# Designing a minibinder against an MgtE intracellular domain

The starting design is a 64-residue helical minibinder with no convincingly modelled position on its target, a Micromonosporaceae protein containing a magnesium transporter MgtE intracellular domain.

Target: MPPDRLPVVVAELTPADLARLLPAMSGDYRDRVIGMLSDAQLIGVAGKLPQEVAVGVLRVLPEEKLVAIVDRLPGPVSSALYGSLPTEVQPDVLSKMDPRQAQAAVAPHYERAVADALARANTEVLIPHSGPAGVLLVPLFGRRVAIAPRHGDDGRVAVRDAEEAAYHHRAHAALAITDVPAADDVRAYCAQARREGRSLDTALWAGDRHDGTLKKALVGLFR

Starting binder: MSRRRRRYRRERRMMRAILRAVRRRAARRHGESEEDYEDDVEEFLREFFPDLEEAIRREDEEDR

In silico complex, binder last:
């Protein structure tokens, strides 16, 4: 394609066109096209892609671009993208986010709050020095439970990370903890895993009122 | 024909259809001929979806 025609073609891609094209592109070529998109195209396509796909597409943007559009992205997408930004730009991005987005930005605080809640339900919580970041290990009934606490997640990331942590640390069970209710398909996935003999579940924890839910979920993994 | 090759060919056909619609809009806006926009579509596929074309070629060779 003549170089002077490529920007013209890219500028005509609607959010619907982009939502169909971007998942099919190879990574390096996809990143080139993403780098050419306007703010309006990026915001529009973020609203038409599954959340995980939208995050994967948008995380390759320069930080300046992310800062410029983050307050106009769907809340769950903007919250997930915040955690991928360099620490030095995070305060500026946080100041532009709505309250839900700002809440997501404090994901490490959510992880610590869950660790504290687990300590109240079980006196021992281990923070591993290796393997996946932001995970916990709880020794229980002579075994280990791998736990992935994820703020603002509907269970998709938390379940994947909990299973990865369980594999890495040779844990008996995996528990995904979120402050948003798990999506129906995530719950179905976990139920199917349990029918296959894998100890996997989700639990909702959005504050001290949910401490009983954690204790129930931990005990339930061993049934 | 393998299920992978049928999938790749269907995906390419879909991509081409999308790009034709996009390029037609661009050609109308800029007063360009329709013949020019077809060349741009094929070049876009070649430049930004080279792995799809290679996958189809590879599957074709495996079926021999």
């Amino acid at each position: 394609m003549p170089p002077d025609r490529l920007p013209v073609v890219v500028a005509e891609l609607t959010p619907a066109d982009l939502a169909r094209l971007l998942p099919a592109m190879s990574g390096d070529y996809r990143d080139r096209v993403i780098g050419m998109l306007s703010d309006a195209q990026l915001i529009g396509v973020a609203g038409k892609l599954p959340q995980e796909v939208a995050v994967g597409v948008l995380r390759v943007l320069p930080e300046e671009k992310l800062v410029a559009i983050v307050d106009r992205l769907p809340g769950p997408v903007s919250s997930a993208l915040y955690g991928s930004l360099p620490t030095e730009v995070q305060p500026d991005v946080l100041s532009k986010m709505d309250p839900r987005q700002a809440q997501a930005a404090v994901a490490p605080h959510y992880e610590r709050a869950v660790a504290d809640a687990l300590a109240r339900a079980n006196t021992e919580v281990l923070i591993p020095h290796s393997g996946p970041a932001g995970v916990l290990l709880v020794p229980l009934f002579g075994r280990r439970v791998a736990i992935a606490p994820r703020h603002g997640d509907d269970g998709r990331v938390a379940v994947r990370d909990a299973e990865e942590a369980a594999y890495h640390h040779r844990a008996h069970a995996a528990l995904a903890i979120t402050d948003v209710p798990a999506a129906d398909d995530v719950r179905a996935y976990c139920a199917q895993a349990r029918r296959e003999g894998r100890s996997l579940d989700t639990a909702l924890w959005a504050g001290d009122r949910h401490d009983g839910t954690l204790k129930k979920a931990l005990v339930g993994l061993f049934r | 024909m393998s299920r992978r090759r049928r999938r790749y060919r269907r995906e390419r056909r879909m991509m081409r259809a999308i790009l034709r619609a996009v390029r037609r809009r661009a050609a109308r806006r800029h007063g360009e001929s329709e013949e020019d926009y077809e060349d741009d579509v094929e070049e876009f596929l070649r430049e930004f979806f080279p792995d799809l074309e290679e996958a189809i070629r590879r599957e074709d060779e495996e079926d021999r």

All structures and outcomes here are computed, not measured, with each effect judged by comparing predicted interfaces. Each step mutates the binder's baseline, meaning the best design so far.

## Step 1: F48→I

Problem: Predict the consequence of F48→I for target engagement.

Solution: Probably no change. An aromatic ring in helix 2 becomes a branched aliphatic side chain, and the binder still has no reliable placement.

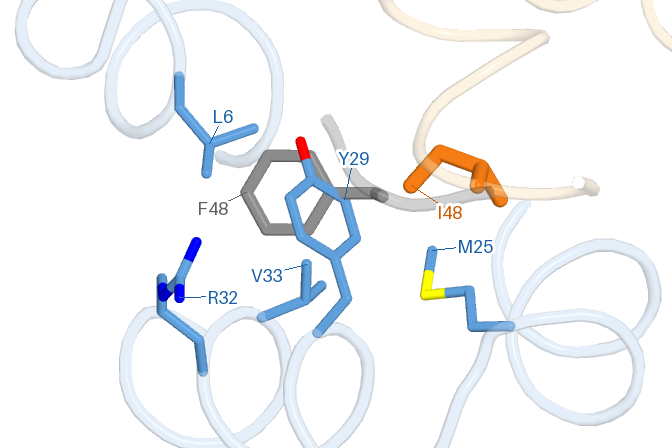
F48→I near target L6, M25, Y29 and V33, with the old side chain gray, the new one orange and target residues blue. Only one of the repeated predictions is pictured each time, with dashes for its possible hydrogen bonds; the description keeps to bonds found in a majority of the models.

## Step 2: R25→L and R29→P

Problem: Is predicted binding better after R25→L and R29→P?

Solution: No, it is worse. Helix 1 loses positive charge and gains a proline, which may distort it, but neither design docks clearly enough to reveal a cause.

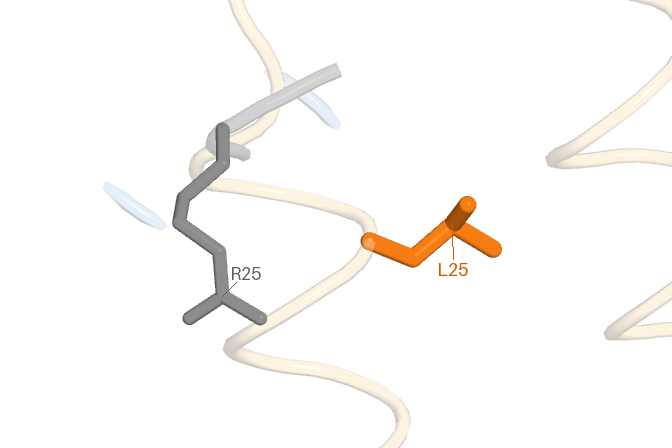
R25→L, with the old binder overlaid on the new pose and no target residue close enough to draw.

## Step 3: A26→N and F48→Y

Problem: In which direction do A26→N and F48→Y shift predicted affinity?

Solution: Downward. The mutations add polar groups to helices 1 and 2. Placement remains uncertain, so contacts cannot explain the drop.

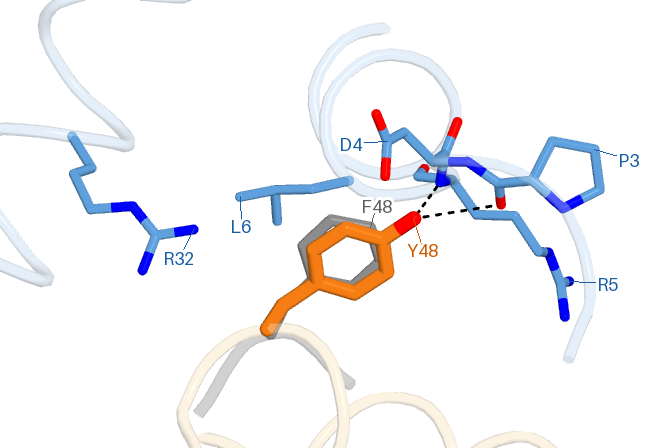
F48→Y near target P3, R5 and L6, with the old binder overlaid on the new pose.

## Step 4: L19→F and D51→E

Problem: Do L19→F and D51→E leave predicted binding unchanged?

Solution: Yes, roughly. A larger hydrophobe in helix 1 and a longer acid in helix 3 still give no definite interface.

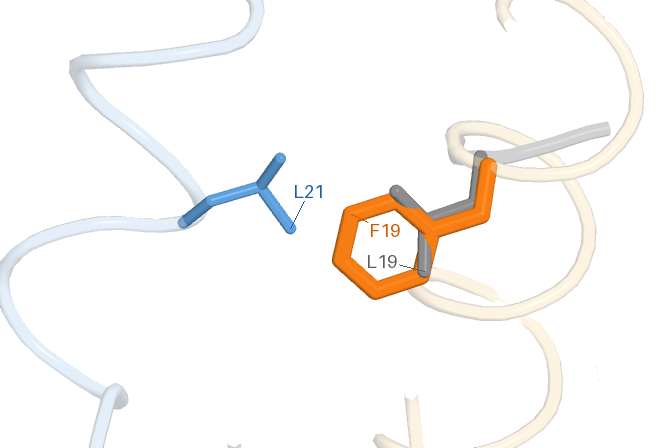
L19→F near target L21.

## Step 5: I18→V and R29→A

Problem: With I18→V and R29→A, is predicted binding stronger or weaker?

Solution: Neither; it is about equal. Shortening these helix 1 side chains leaves the docking unresolved, and the starting design remains the baseline.

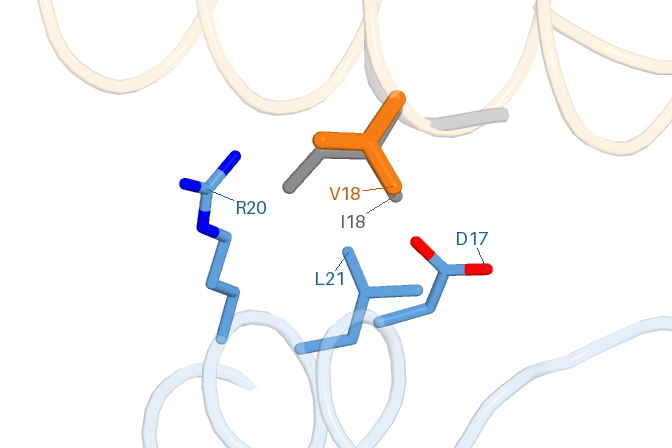
I18→V near target D17, R20 and L21.

## Step 6: F44→Y

Problem: What does F44→Y do to the predicted strength of the complex?

Solution: It strengthens it greatly. The binder now adopts a well-defined pose, with Y44 in helix 2 resting against target P2 and V9. An aromatic ring suits these nonpolar neighbours, although the contacts do not explain why an added hydroxyl matters so much. This variant becomes the baseline.

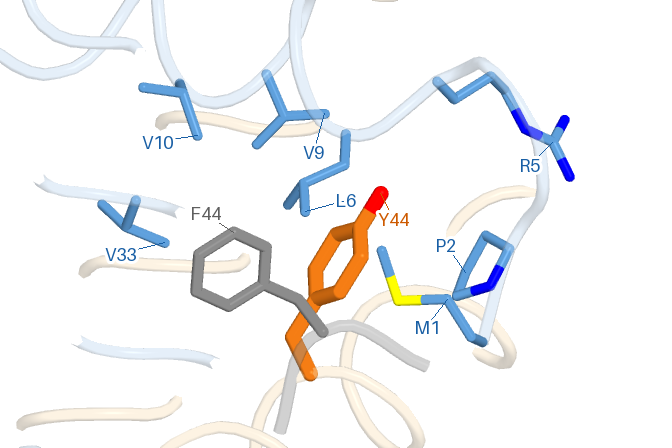
F44→Y near target P2, R5, L6 and V9.

## Step 7: D40→V and F48→L

Problem: Predict the consequence of D40→V and F48→L for target engagement.

Solution: Probably much weaker engagement. In the baseline, loop residue D40 touches target P2 and forms a salt bridge with target R5. F48 lies against target L6, M25, Y29 and V33, and its backbone hydrogen-bonds to that of target S26. Removing the charge and the ring together leaves no dependable pose, and this step cannot apportion the blame.

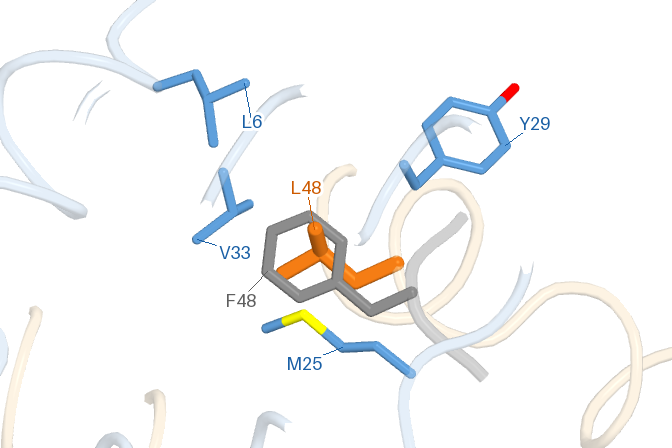
F48→L near target L6, M25, Y29 and V33.

## Step 8: V22→H and E47→W

Problem: Is predicted binding better after V22→H and E47→W?

Solution: No, it is far worse. V22 in helix 1 fits against target V9, E12 and L13, while E47 in helix 2 touches target Y29. Both replacements are bulkier, so crowding at either site could explain why the pose dissolves.

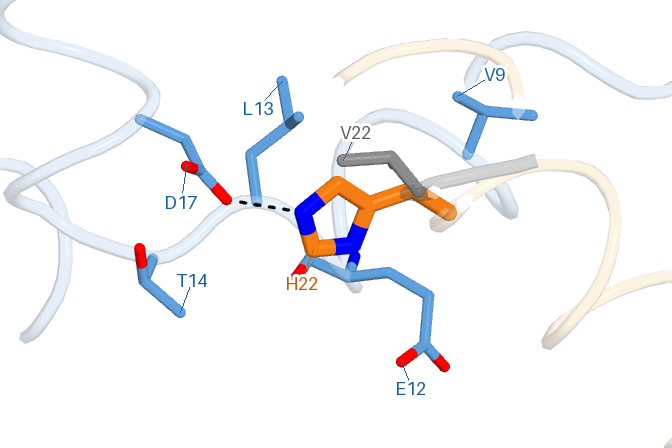
V22→H near target V9, E12 and L13.

## Step 9: A26→K

Problem: Predict the direction in which A26→K shifts affinity.

Solution: Affinity likely drops sharply. A26 in helix 1 sits against target V8 and V9, and with lysine the binder no longer settles into place. A long, charged side chain probably fits poorly against this close, nonpolar surface.

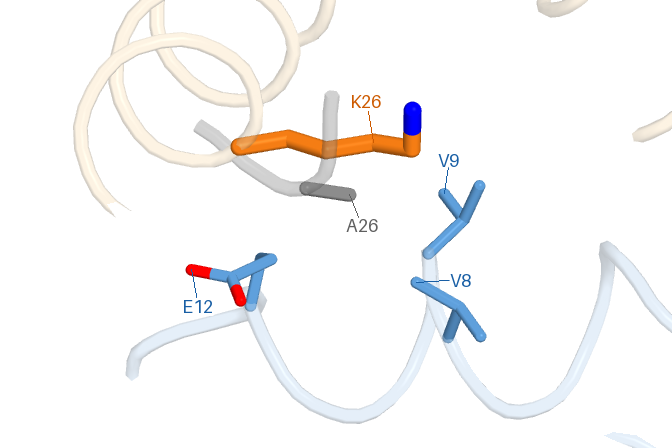
A26→K near target V8, V9 and E12.

## Step 10: I18→P

Problem: Does I18→P leave predicted binding unchanged?

Solution: No, it falls steeply. I18 lies across target D17, R20 and L21, and the proline variant has no clear pose. Proline offers less side chain and cannot donate a backbone hydrogen bond, so it probably disturbs both the packing and helix 1 itself.

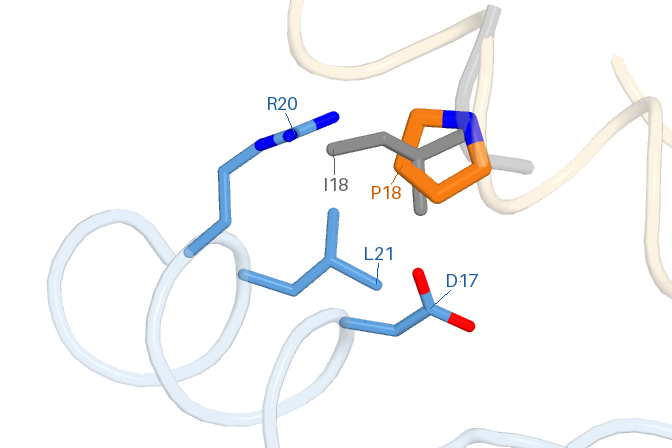
I18→P near target D17, R20 and L21.

## Step 11: R25→L and F49→Q

Problem: With R25→L and F49→Q, is predicted binding stronger or weaker?

Solution: Much weaker. R25 leans on target E12, hydrogen-bonds to its backbone and forms a salt bridge with target D17. Loop residue F49 covers target L21, A24 and M25. The variant offers a hydrophobe to the acidic patch and a polar amide to the greasy one, and either mismatch could account for the lost pose.

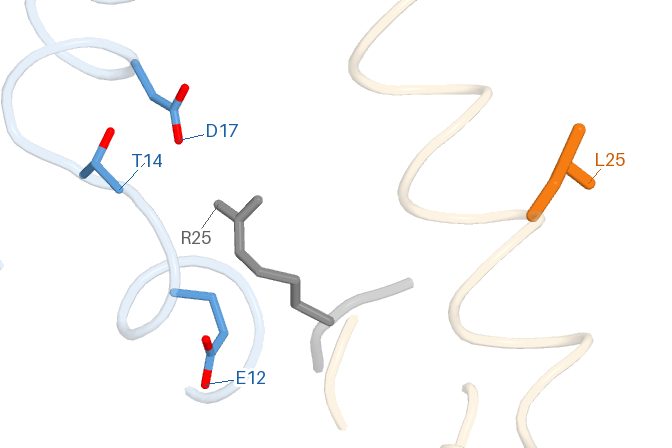
R25→L near target E12, T14 and D17, with the variant overlaid on the earlier pose.

## Step 12: F49→I

Problem: What does F49→I do to the predicted strength of the complex?

Solution: It weakens it. Isoleucine keeps contact with target A24 but loses L21 and M25, and binder F48 loses its backbone hydrogen bond to target S26. Hydrophobicity alone seems insufficient here, as spanning the patch probably takes the ring's reach.

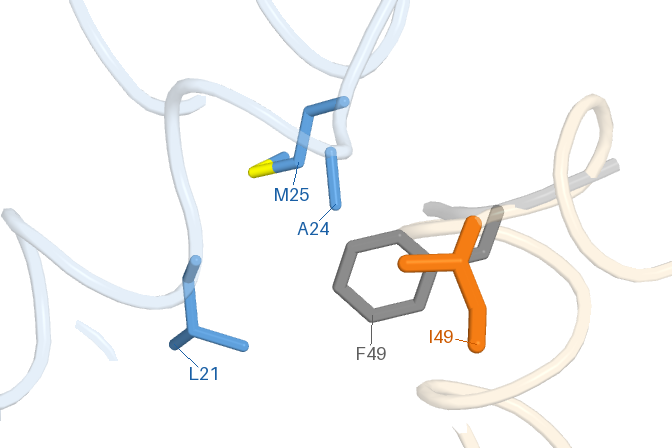
F49→I near target L21, A24 and M25.

## Step 13: I18→L and D40→Q

Problem: Predict the consequence of I18→L and D40→Q for target engagement.

Solution: Probably much weaker engagement. Leucine reshapes the side chain facing target D17, R20 and L21, while glutamine removes the charge paired with target R5. The binder loses its defined position, and either mutation may contribute.

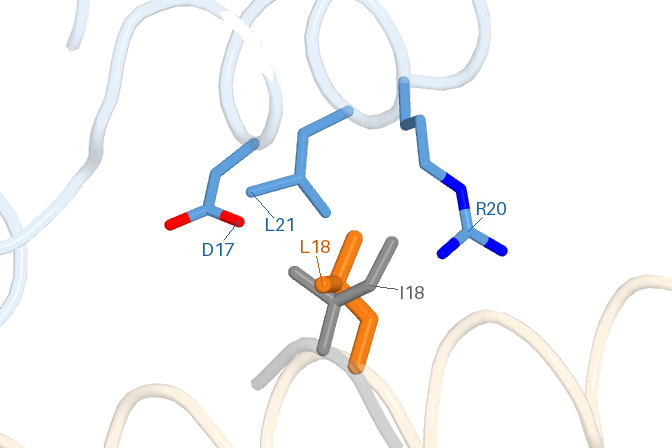
I18→L near target D17, R20 and L21.

## Step 14: D40→V

Problem: Is predicted binding better after D40→V alone?

Solution: No, it is worse. Valine touches target R5 but gives up the salt bridge and the contact with target P2. Binder Y44 gains a hydrogen bond to the backbone of target L6, apparently too little to compensate. The pose survives, suggesting that F48→L adds to the damage in step 7.

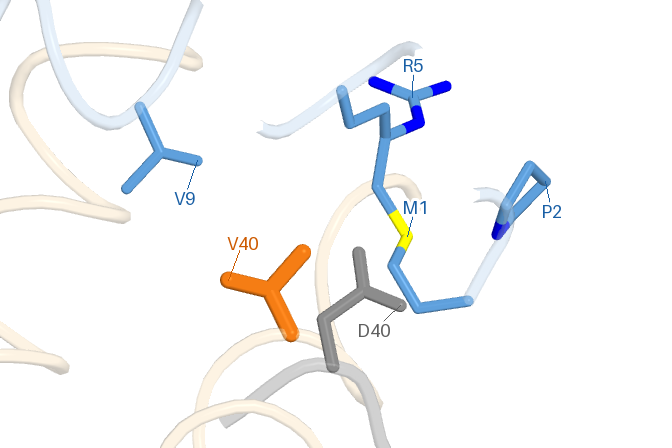
D40→V near target M1, P2, R5 and V9.

## Step 15: E47→M and F48→L

Problem: Predict the direction in which E47→M and F48→L shift affinity.

Solution: Affinity likely rises. M47 keeps the contact with target Y29, and its nonpolar chain may suit that ring better than glutamate does. L48 lets go of target L6 and V33 but retains M25, Y29 and the backbone hydrogen bond to S26.

Elsewhere, binder E32 gains a salt bridge with target R5, Y44 hydrogen-bonds to the backbone of target P2, and binder E43 parts from target M1. Neither mutation can take sole credit, and comparison with step 7 suggests that leucine's effect depends on its company. Both enter the baseline.

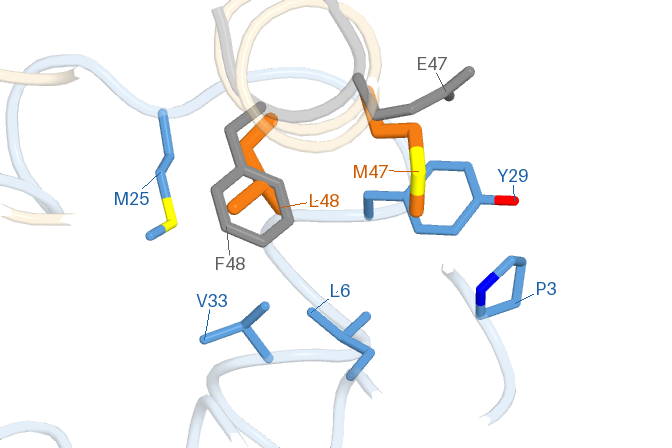
E47→M and F48→L near target P3, L6, M25, Y29 and V33.

## Step 16: M15→H and V22→A

Problem: Do M15→H and V22→A leave predicted binding unchanged?

Solution: No, it goes up. In helix 1, H15 touches target L21 as methionine does. A22 keeps target E12 and L13 while releasing V9, and binder A26 gains contact with target V8. The smaller side chain may let the helix seat better, though the mutations are not tested separately.

The gain comes despite D40 losing its salt bridge to target R5, and binder E43 and Y44 no longer resting on target P2. Both mutations join the baseline.

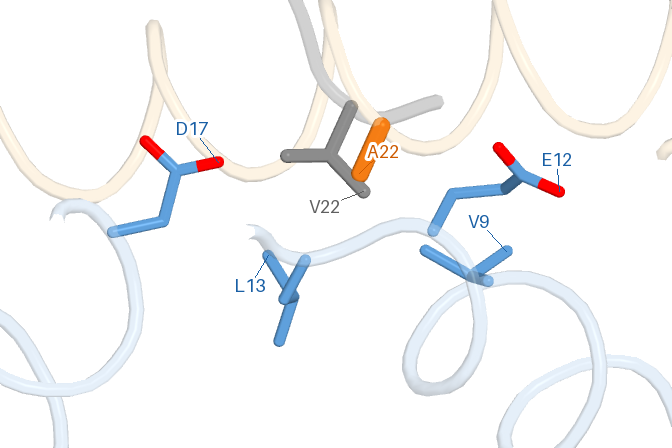
V22→A near target V9, E12, L13 and D17.

## Step 17: R5→L and H30→L

Problem: With binder mutations R5→L and H30→L, is predicted binding stronger or weaker?

Solution: Neither; it is about equal. Position 5 in helix 1 makes no lasting target contact with either side chain, and L30 takes over histidine's contact with target V8. Binder E43 regains target P2, while binder D36 loses a backbone hydrogen bond to target R5. The baseline stays.

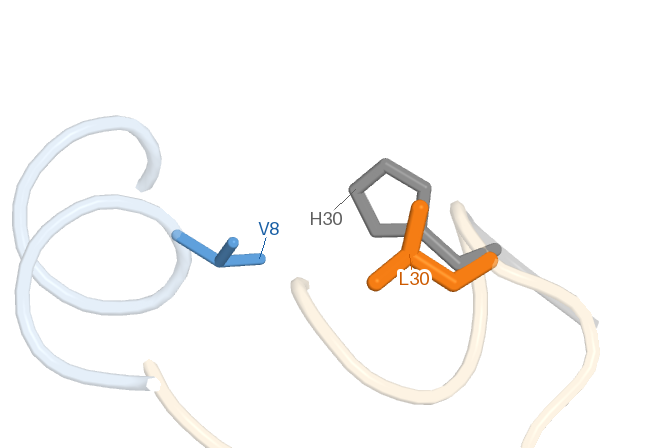
H30→L near target V8.

## Step 18: H30→L

Problem: What does H30→L alone do to the predicted strength of the complex?

Solution: Nothing notable. Leucine again meets target V8, and other changes seem to cancel. Binder R25 gains a salt bridge with target E12, and P50 touches target S26. However, binder R23 approaches the like-charged target R5, D36 loses its hydrogen bond there, and Y37 leaves target R5 and V9. The mutation is not kept.

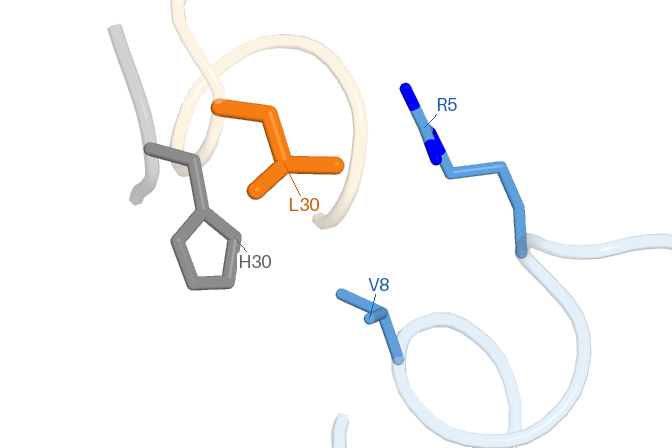
H30→L near target R5 and V8.

## The resulting design

The best design comes from step 16 and carries M15→H, V22→A, F44→Y, E47→M and F48→L. It has a confidently modelled interface and is predicted to bind far better than the start.

Final binder: MSRRRRRYRRERRMHRAILRAARRRAARRHGESEEDYEDDVEEYLRMLFPDLEEAIRREDEEDR

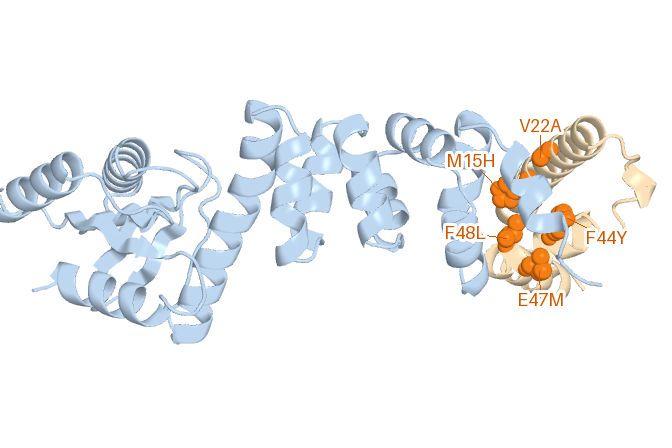
The final complex, with the target pale blue, the binder pale orange and side chains that differ from the start as orange spheres.

## What this target wants

The predictions favor hydrophobic coverage of the target's N-terminal helices. Tyrosine at binder position 44, against target L6 and V9, gives the clearest gain. F49 spans target L21, A24 and M25, and M47 and L48 work as a pair around target Y29, with the L48 backbone bonded to target S26.

Along helix 1, they favor isoleucine at 18 and small side chains at 22 and 26, facing the target's surface from V8 to L13. Histidine at 15 accompanies a gain, while position 30 accepts histidine or leucine. Binder R25 and R29 supply positive charge for target D17 and E12, respectively. Aspartate is preferred to valine at 40, although its salt bridge does not persist.

The models argue against proline at 18, lysine at 26 and a smaller side chain at 49. Enlarging 22 and 47, or removing the charge at 25, also looks risky, though that evidence comes only from combined mutations.